# Antibody Fv variants against SdhE

The target was the FAD assembly factor SdhE from Gammaproteobacteria incertae sedis.

Target sequence: MVESVLGSDLPPLGQLRWQCRRGMLELDYILIGFLDQHYPELPVEDKHLFVRMLDFEDQLLLDWVMGNVVPSDTNIRRLVGLMQKELKTT

Starting heavy chain (HC) and light chain (LC), each numbered sequentially: VH: QVQLVQSGAEVKKPGASVKVSCKASGYTLTFYPIYWVRQAPGQGLEWMGWISPSEGETNYAQKVQGRVTMTADTSTSTAYMDLRSLRSDDTAVYYCARRDPLSDDDVWGQGTTVTVSS VL: DIVMTQTPLSLSVTPGQPASISCKSSQSLQNIQGINYLQWYLQKPGQPPQLLIYEASNRASGVPDRFSGSGSGTDFTLKISRVEAEDVGIYYCMQDYPLPLTFGQGTKVEIK

Backbone model:
Amino acid sequence: MVESVLGSDLPPLGQLRWQCRRGMLELDYILIGFLDQHYPELPVEDKHLFVRMLDFEDQLLLDWVMGNVVPSDTNIRRLVGLMQKELKTT
Amino acid sequence: QVQLVQSGAEVKKPGASVKVSCKASGYTLTFYPIYWVRQAPGQGLEWMGWISPSEGETNYAQKVQGRVTMTADTSTSTAYMDLRSLRSDDTAVYYCARRDPLSDDDVWGQGTTVTVSS
Amino acid sequence: DIVMTQTPLSLSVTPGQPASISCKSSQSLQNIQGINYLQWYLQKPGQPPQLLIYEASNRASGVPDRFSGSGSGTDFTLKISRVEAEDVGIYYCMQDYPLPLTFGQGTKVEIK
Repeated sequence: MVESVLGSDLPPLGQLRWQCRRGMLELDYILIGFLDQHYPELPVEDKHLFVRMLDFEDQLLLDWVMGNVVPSDTNIRRLVGLMQKELKTT
Repeated sequence: QVQLVQSGAEVKKPGASVKVSCKASGYTLTFYPIYWVRQAPGQGLEWMGWISPSEGETNYAQKVQGRVTMTADTSTSTAYMDLRSLRSDDTAVYYCARRDPLSDDDVWGQGTTVTVSS
Repeated sequence: DIVMTQTPLSLSVTPGQPASISCKSSQSLQNIQGINYLQWYLQKPGQPPQLLIYEASNRASGVPDRFSGSGSGTDFTLKISRVEAEDVGIYYCMQDYPLPLTFGQGTKVEIK
């Protein structure tokens, strides 16, 4: 029963985890880490934004997450900023 | 007007449990996570965990892991924090908060004083 | 866990004079975009904390412009350009970069 998730069409976390596997080592690590550690803390509207972002091409997602391209949309930019918390480089 | 209203003060003995409620109004409880933070007398703020009502996911601070359960009842728009096996160092004011990490929109409950004494 | 260290722990200020509070984190709070995941809260006597500054330097809605935040990485500062009686309370820095969320010890600001 999904009554506890009123007005939400969010995919189950298992499905999202599958969608985070893009076949690129660094991108997969970051997306899955974000899903496990930060996605649950998002308001529902921003969770829907993340779900829509997974429809973008892998190279664009990688370029956003690695900081090579800055998203023009303010909400996407801030969401990408949370994903970048998983970029704990040496 | 978004508001979080908490249950009243509690006095407990060591070994008991306490369940603090946090009733949300002015928004739909499942749209935002709820954080729990406590403040011991004369001390600073300590994060206890959060609950995401939309997925039912929780994350608990290590210090209280195994003793705390956070739940949400969407039919009454109420979040709960249940702390078990109480110790004297659990004496604190307990706050619930609706926090959005992507904006400046913080909403805090008024606090619930829990006193643990023999 | 990231340790947040505030100095001073207590501050007694003549009305109308400036105040400055330092917060240092044990690890960088900055991501590659330059976003600093550091917040400042004020807890007035008998009240829950209220957000003053988010992402190190952005004032929350309704916060007077006499409050300003600065700093990056591990070193952050909250400044009050002219302290007023309503500014009395305990100021906390908080990081939400990794879990657990951690707070500084607090800085009590008083009017003398």

Every structure and every effect on binding came from computational prediction, and none was measured.

## The heavy chain around target P40 and E41

In round 1, HC E57L was predicted to bind better and became the incumbent. The glutamate had rested against target L13 and P40, whereas leucine touched only P40. Although HC W50 lost a hydrogen bond to target E41, removing a charge from this nonpolar patch may have outweighed the cost.

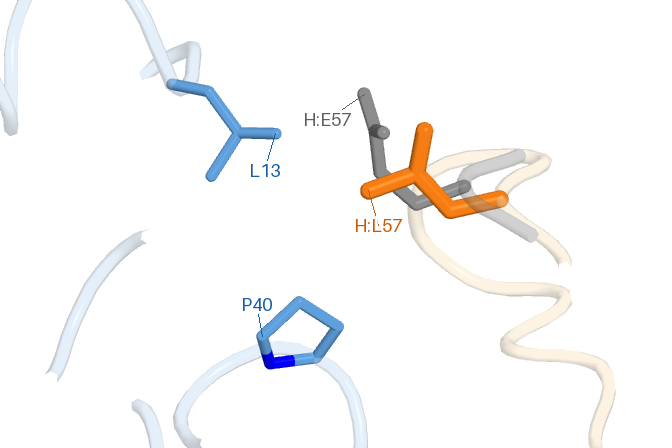
HC E57L, with the old side chain in gray, the new one in orange and target L13 and P40 in blue. The close-ups each come from a single predicted structure, whose polar contacts are dashed; a bond that most other predictions lack is treated as absent in the text.

Round 2 tested HC W50N, which ranked far lower and was dropped. Tryptophan had covered target P40 and E41, and with asparagine the antibody could not be placed reliably. A small polar amide probably could not replace the broad aromatic surface.

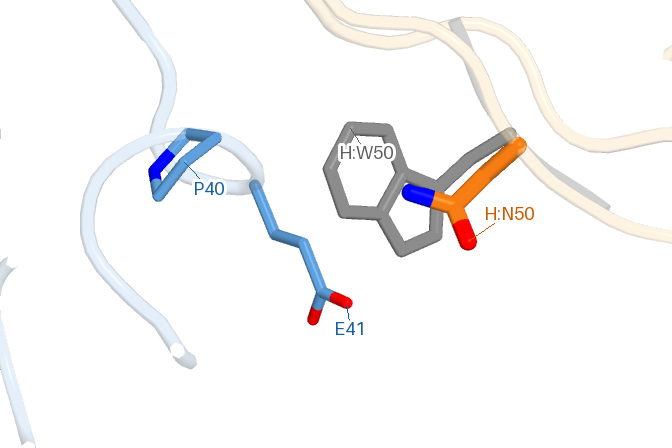
HC W50N beside target P40 and E41.

Round 3 paired HC W50Y with LC Y54G, and predicted binding was stronger. Tyrosine preserved the aromatic contact with target P40 and E41. Glycine removed a framework side chain that had only grazed target R78, while HC D104 gained a salt bridge to that arginine. Both mutations were kept, although this round could not separate their effects.

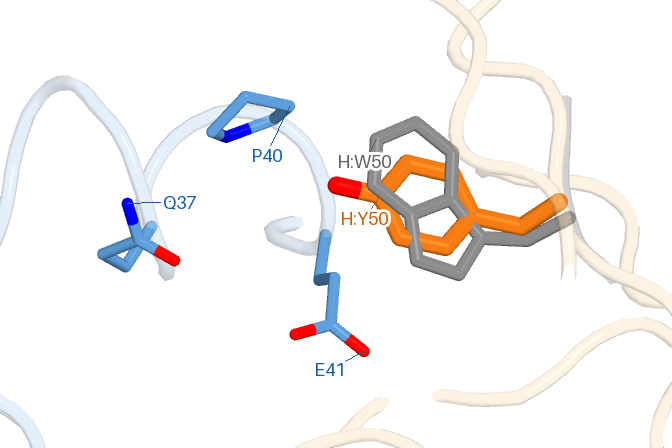
HC W50Y with target Q37, P40 and E41.

HC P33A, in round 4, was predicted to stabilize the complex and joined the incumbent. Proline at this CDR-H1 position had touched target E41 and L42, and alanine retained only E41. The contacts did not explain the gain.

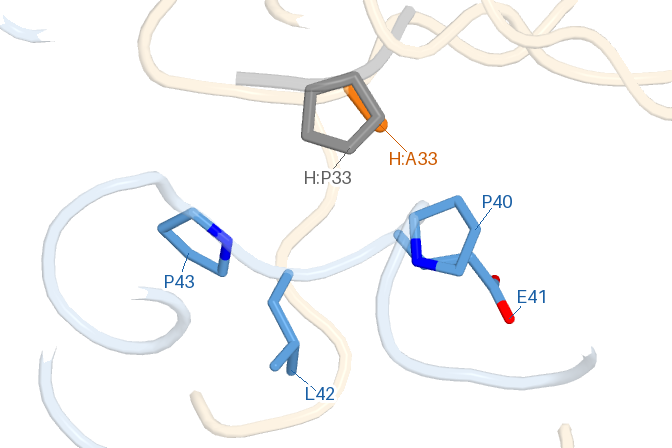
HC P33A near target P40, E41, L42 and P43.

## CDR-L1 and the heavy-chain loops

Round 5 combined HC Y50W with LC Y37D; the predicted effect was strongly negative, and neither was kept. Tryptophan touched target P40 as well as E41. In CDR-L1, tyrosine had lain against target L82 and K85 and hydrogen-bonded to the G81 backbone. Aspartate formed salt bridges with target K85 and K88 but gave up G81 and L82.

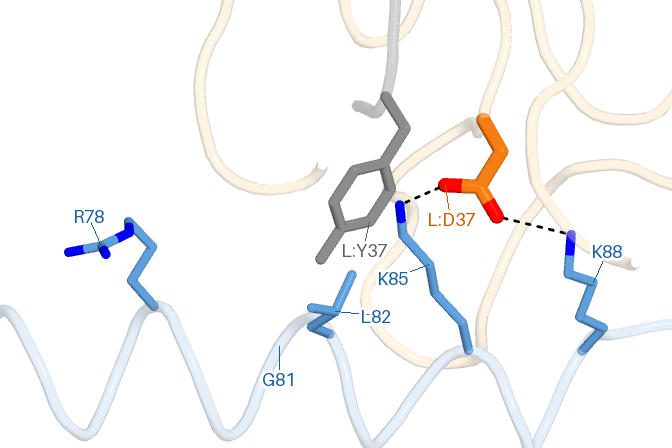
LC Y37D with target G81, L82, K85 and K88.

Round 6 tested HC Y50W alone, which left predicted binding about the same and the incumbent in place. The added contact with target P40 brought no evident benefit. This implicated LC Y37D in the preceding loss, where new salt bridges apparently failed to compensate for the tyrosine. It also suggested that LC Y54G had mattered in round 3.

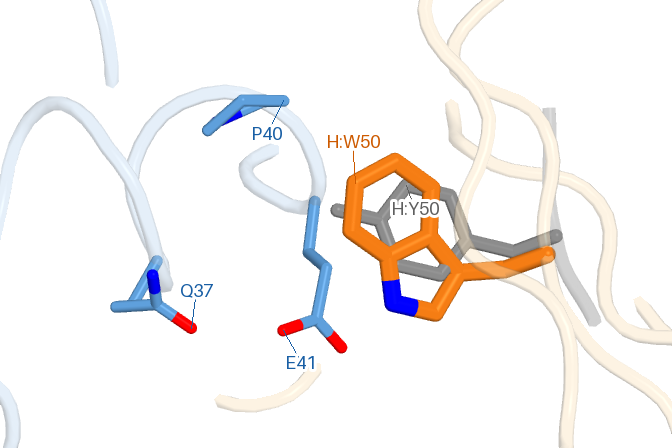
HC Y50W beside target Q37, P40 and E41.

In round 7, HC L102Q with LC Y37I was predicted to bind far worse and was discarded. The CDR-H3 leucine had nestled among target L42, D46, R78, L79 and L82, but glutamine reached only R78 and L82. Isoleucine kept just the target K85 contact, and the antibody shifted position. A polar amide plausibly suited the leucine-rich patch poorly, though either mutation could have caused the loss.

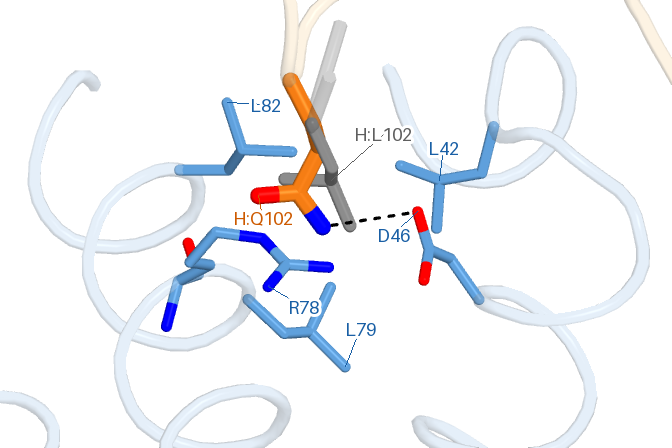
HC L102Q among target L42, D46, R78, L79 and L82.

Round 8 introduced HC P101R and HC L102I, which together ranked far below the incumbent and were not retained. Arginine gained a salt bridge to target E41 but lost the proline's contact with L82. Isoleucine kept the leucine's neighbors without its backbone hydrogen bond to target R78. Replacing a rigid proline and adding a beta-branched residue next to it may have distorted CDR-H3.

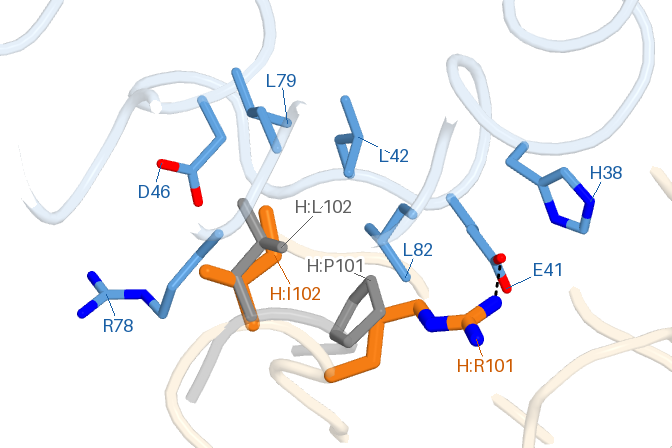
HC P101R and HC L102I with target E41, L42, R78 and L82.

HC S52M and LC Q30Y, in round 9, were predicted to destabilize the complex severely and were rejected. The serine had hydrogen-bonded to target K47 and the P40 backbone, and the glutamine's backbone had bonded to target K88. No dependable binding geometry emerged for the variant. Methionine lacks serine's hydroxyl and may have crowded the site, but its effect was not isolated.

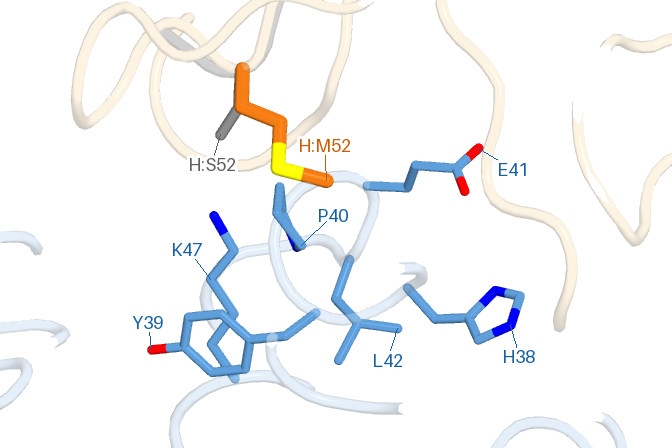
HC S52M, overlaid on the earlier design's pose, near target P40 and K47.

Round 10 tried LC I35N, which ranked about level with the incumbent and was not adopted. Isoleucine had only brushed target R77 and G81, and asparagine stayed marginally in touch with G81. Several other contacts changed, but this peripheral position seemed to tolerate either polarity.

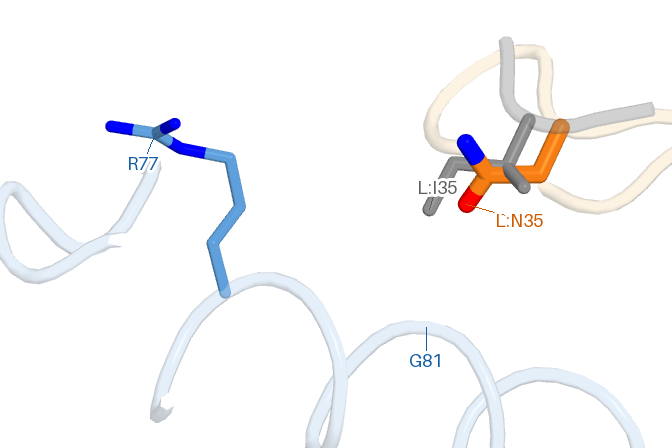
LC I35N beside target R77 and G81.

## The surface around target H38, E41 and K47

With HC E55R in round 11, predicted binding was much weaker, so the glutamate stayed. It had formed a salt bridge from CDR-H2 to target K47, and the variant had no reliable placement. Reversing the charge probably turned attraction into repulsion.

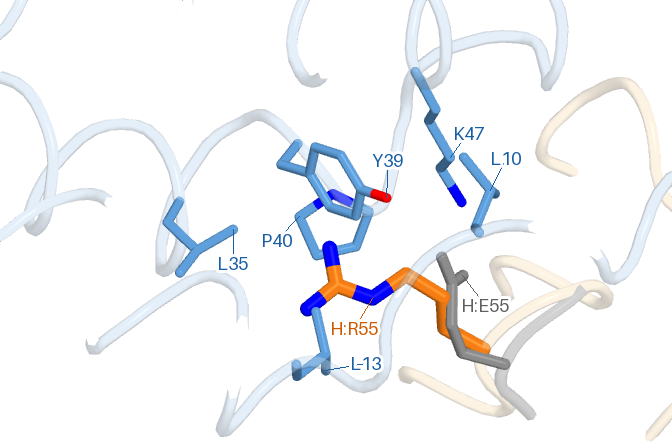
HC E55R, overlaid on the earlier design's pose, near target L10, L13 and K47.

Round 12 made HC R99Q, which had a large negative predicted effect and was set aside. The arginine had made only glancing contact with target E41, yet without it the complex could not be modelled with confidence. That contact did not explain so large a loss; arginine may instead have supported the shape or charge balance of CDR-H3.

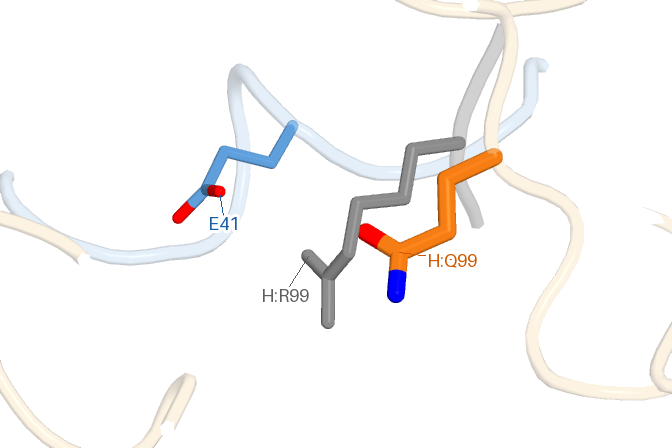
HC R99Q, overlaid on the earlier design's pose, beside target E41.

Round 13 joined LC I35N to LC L101Y, and the pair ranked higher, becoming part of the incumbent. Asparagine again only skimmed target G81. In CDR-L3, leucine had made no consistent target contact, whereas tyrosine lay against target H38 and E41 and hydrogen-bonded to both. Since LC I35N alone had been neutral, the longer reach and hydroxyl of tyrosine were the likely source of the gain.

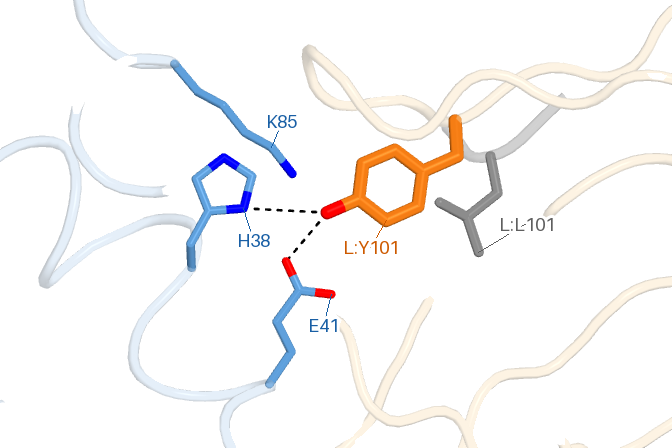
LC L101Y with target H38, E41 and K85.

Round 14 applied HC Y50W to this incumbent, with no appreciable predicted effect, and tyrosine remained. Both rings covered target P40 and E41, but tryptophan lacked the tyrosine's hydrogen bond to the Q37 backbone. Aromatic coverage appeared to matter more than that bond.

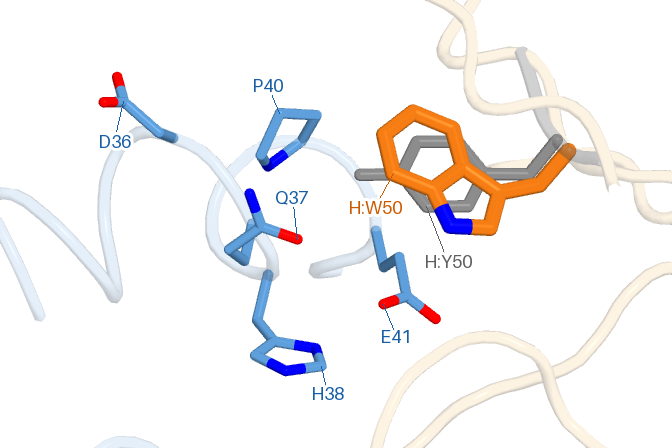
HC Y50W near target Q37, H38, P40 and E41.

## The loops facing target V44, Q37 and the C-terminal tail

In round 15, HC F31L with HC S52K was predicted to bind far worse, leaving the incumbent unchanged. Phenylalanine had touched target L6 and V44, serine had bonded to P40 and K47, and the variant's position on the target was uncertain. Lysine may have been too long and been repelled by target K47. This echoed round 9, although neither round changed the serine alone.

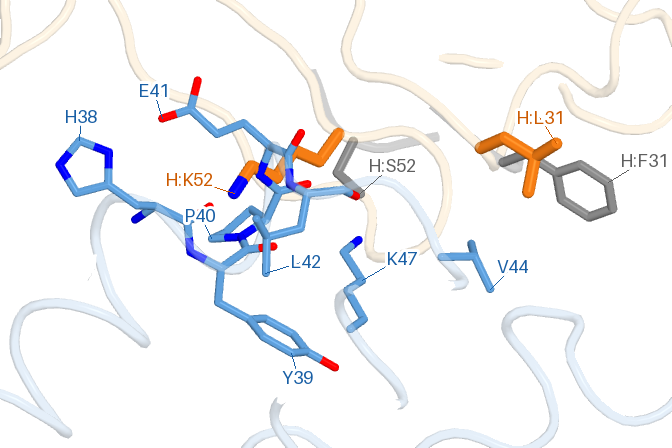
HC F31L and HC S52K, overlaid on the earlier design's pose, near target P40, V44 and K47.

Round 16 combined HC F31I, LC Q33N and LC Y37S; predicted binding was stronger, and all three were carried forward. Isoleucine lost the phenylalanine's packing but preserved the backbone hydrogen bond with target V44. Asparagine gave up target R77 while still bonding to Q84. Serine exchanged the tyrosine's contacts with target G81, L82 and K85 for a hydrogen bond to K88.

LC S28 and LC Q30 also gained bonds to the target T89 backbone, and HC D100 no longer sat close to the like-charged target D46. These shifts may have helped, though similar T89 bonds had accompanied the loss in round 5. No single mutation could be credited.

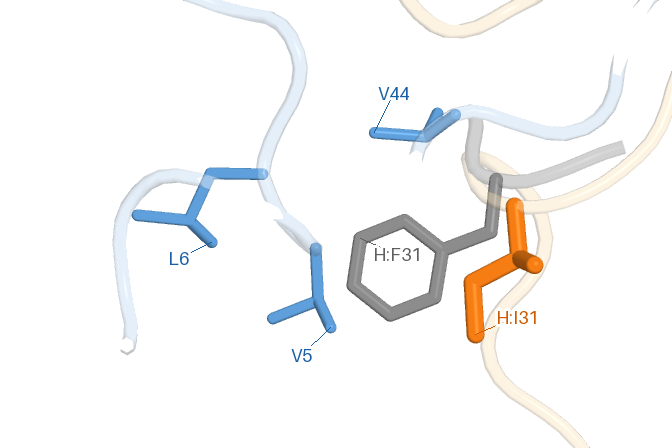
HC F31I beside target V5, L6 and V44.

Round 17 tested LC Q30K with LC L99H, which ranked lower and did not replace the incumbent. Lysine kept the backbone pairing with target T89 but lost the glutamine's side-chain bond to it. Leucine had rested on target Q37 and H38; histidine still touched H38 and bonded to E41 and the Q37 backbone. Meanwhile, HC Y50 lost its bond to target Q37 and LC Y101 its packing on target E41, so histidine may have competed with its neighbors.

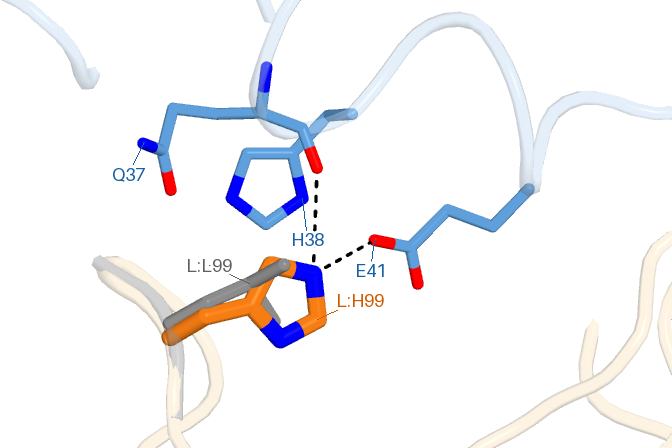
LC L99H with target Q37, H38 and E41.

## The whole interface

The round 16 variant was the best overall and ranked far higher than the start. It carried HC F31I, P33A, W50Y and E57L, together with LC Q33N, I35N, Y37S, Y54G and L101Y.

Final sequence: VH: QVQLVQSGAEVKKPGASVKVSCKASGYTLTIYAIYWVRQAPGQGLEWMGYISPSEGLTNYAQKVQGRVTMTADTSTSTAYMDLRSLRSDDTAVYYCARRDPLSDDDVWGQGTTVTVSS VL: DIVMTQTPLSLSVTPGQPASISCKSSQSLQNINGNNSLQWYLQKPGQPPQLLIGEASNRASGVPDRFSGSGSGTDFTLKISRVEAEDVGIYYCMQDYPLPYTFGQGTKVEIK

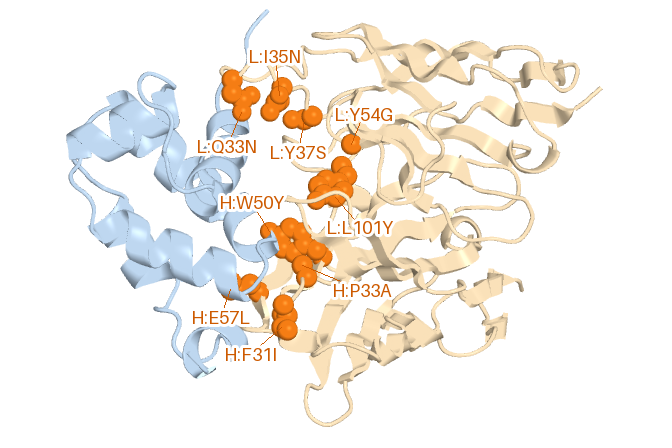
The final complex, with the target in pale blue, the binder in pale orange and side chains that differ from the start as orange spheres.

Around target P40 and E41, the predictions favored tyrosine or tryptophan at HC 50, leucine at HC 57, alanine at HC 33 and a hydrogen-bonding tyrosine at LC 101. At target K47, they favored acidic HC E55 alongside the small hydroxyl side chain of HC S52. In CDR-H3, they favored retaining HC R99, with HC P101 and L102 against the nonpolar patch around target L82. CDR-L1 engaged target Q84 through T89 largely by hydrogen bonds, and LC 37 accommodated tyrosine or, with accompanying mutations, serine.

The predictions disfavored asparagine at HC 50, arginine at HC 55, glutamine at HC 99 and probably aspartate at LC 37. Paired mutations also cautioned against long side chains at HC 52 and changes to HC P101 and L102. New salt bridges or hydrogen bonds did not ensure stronger predicted binding when they came at the expense of existing contacts.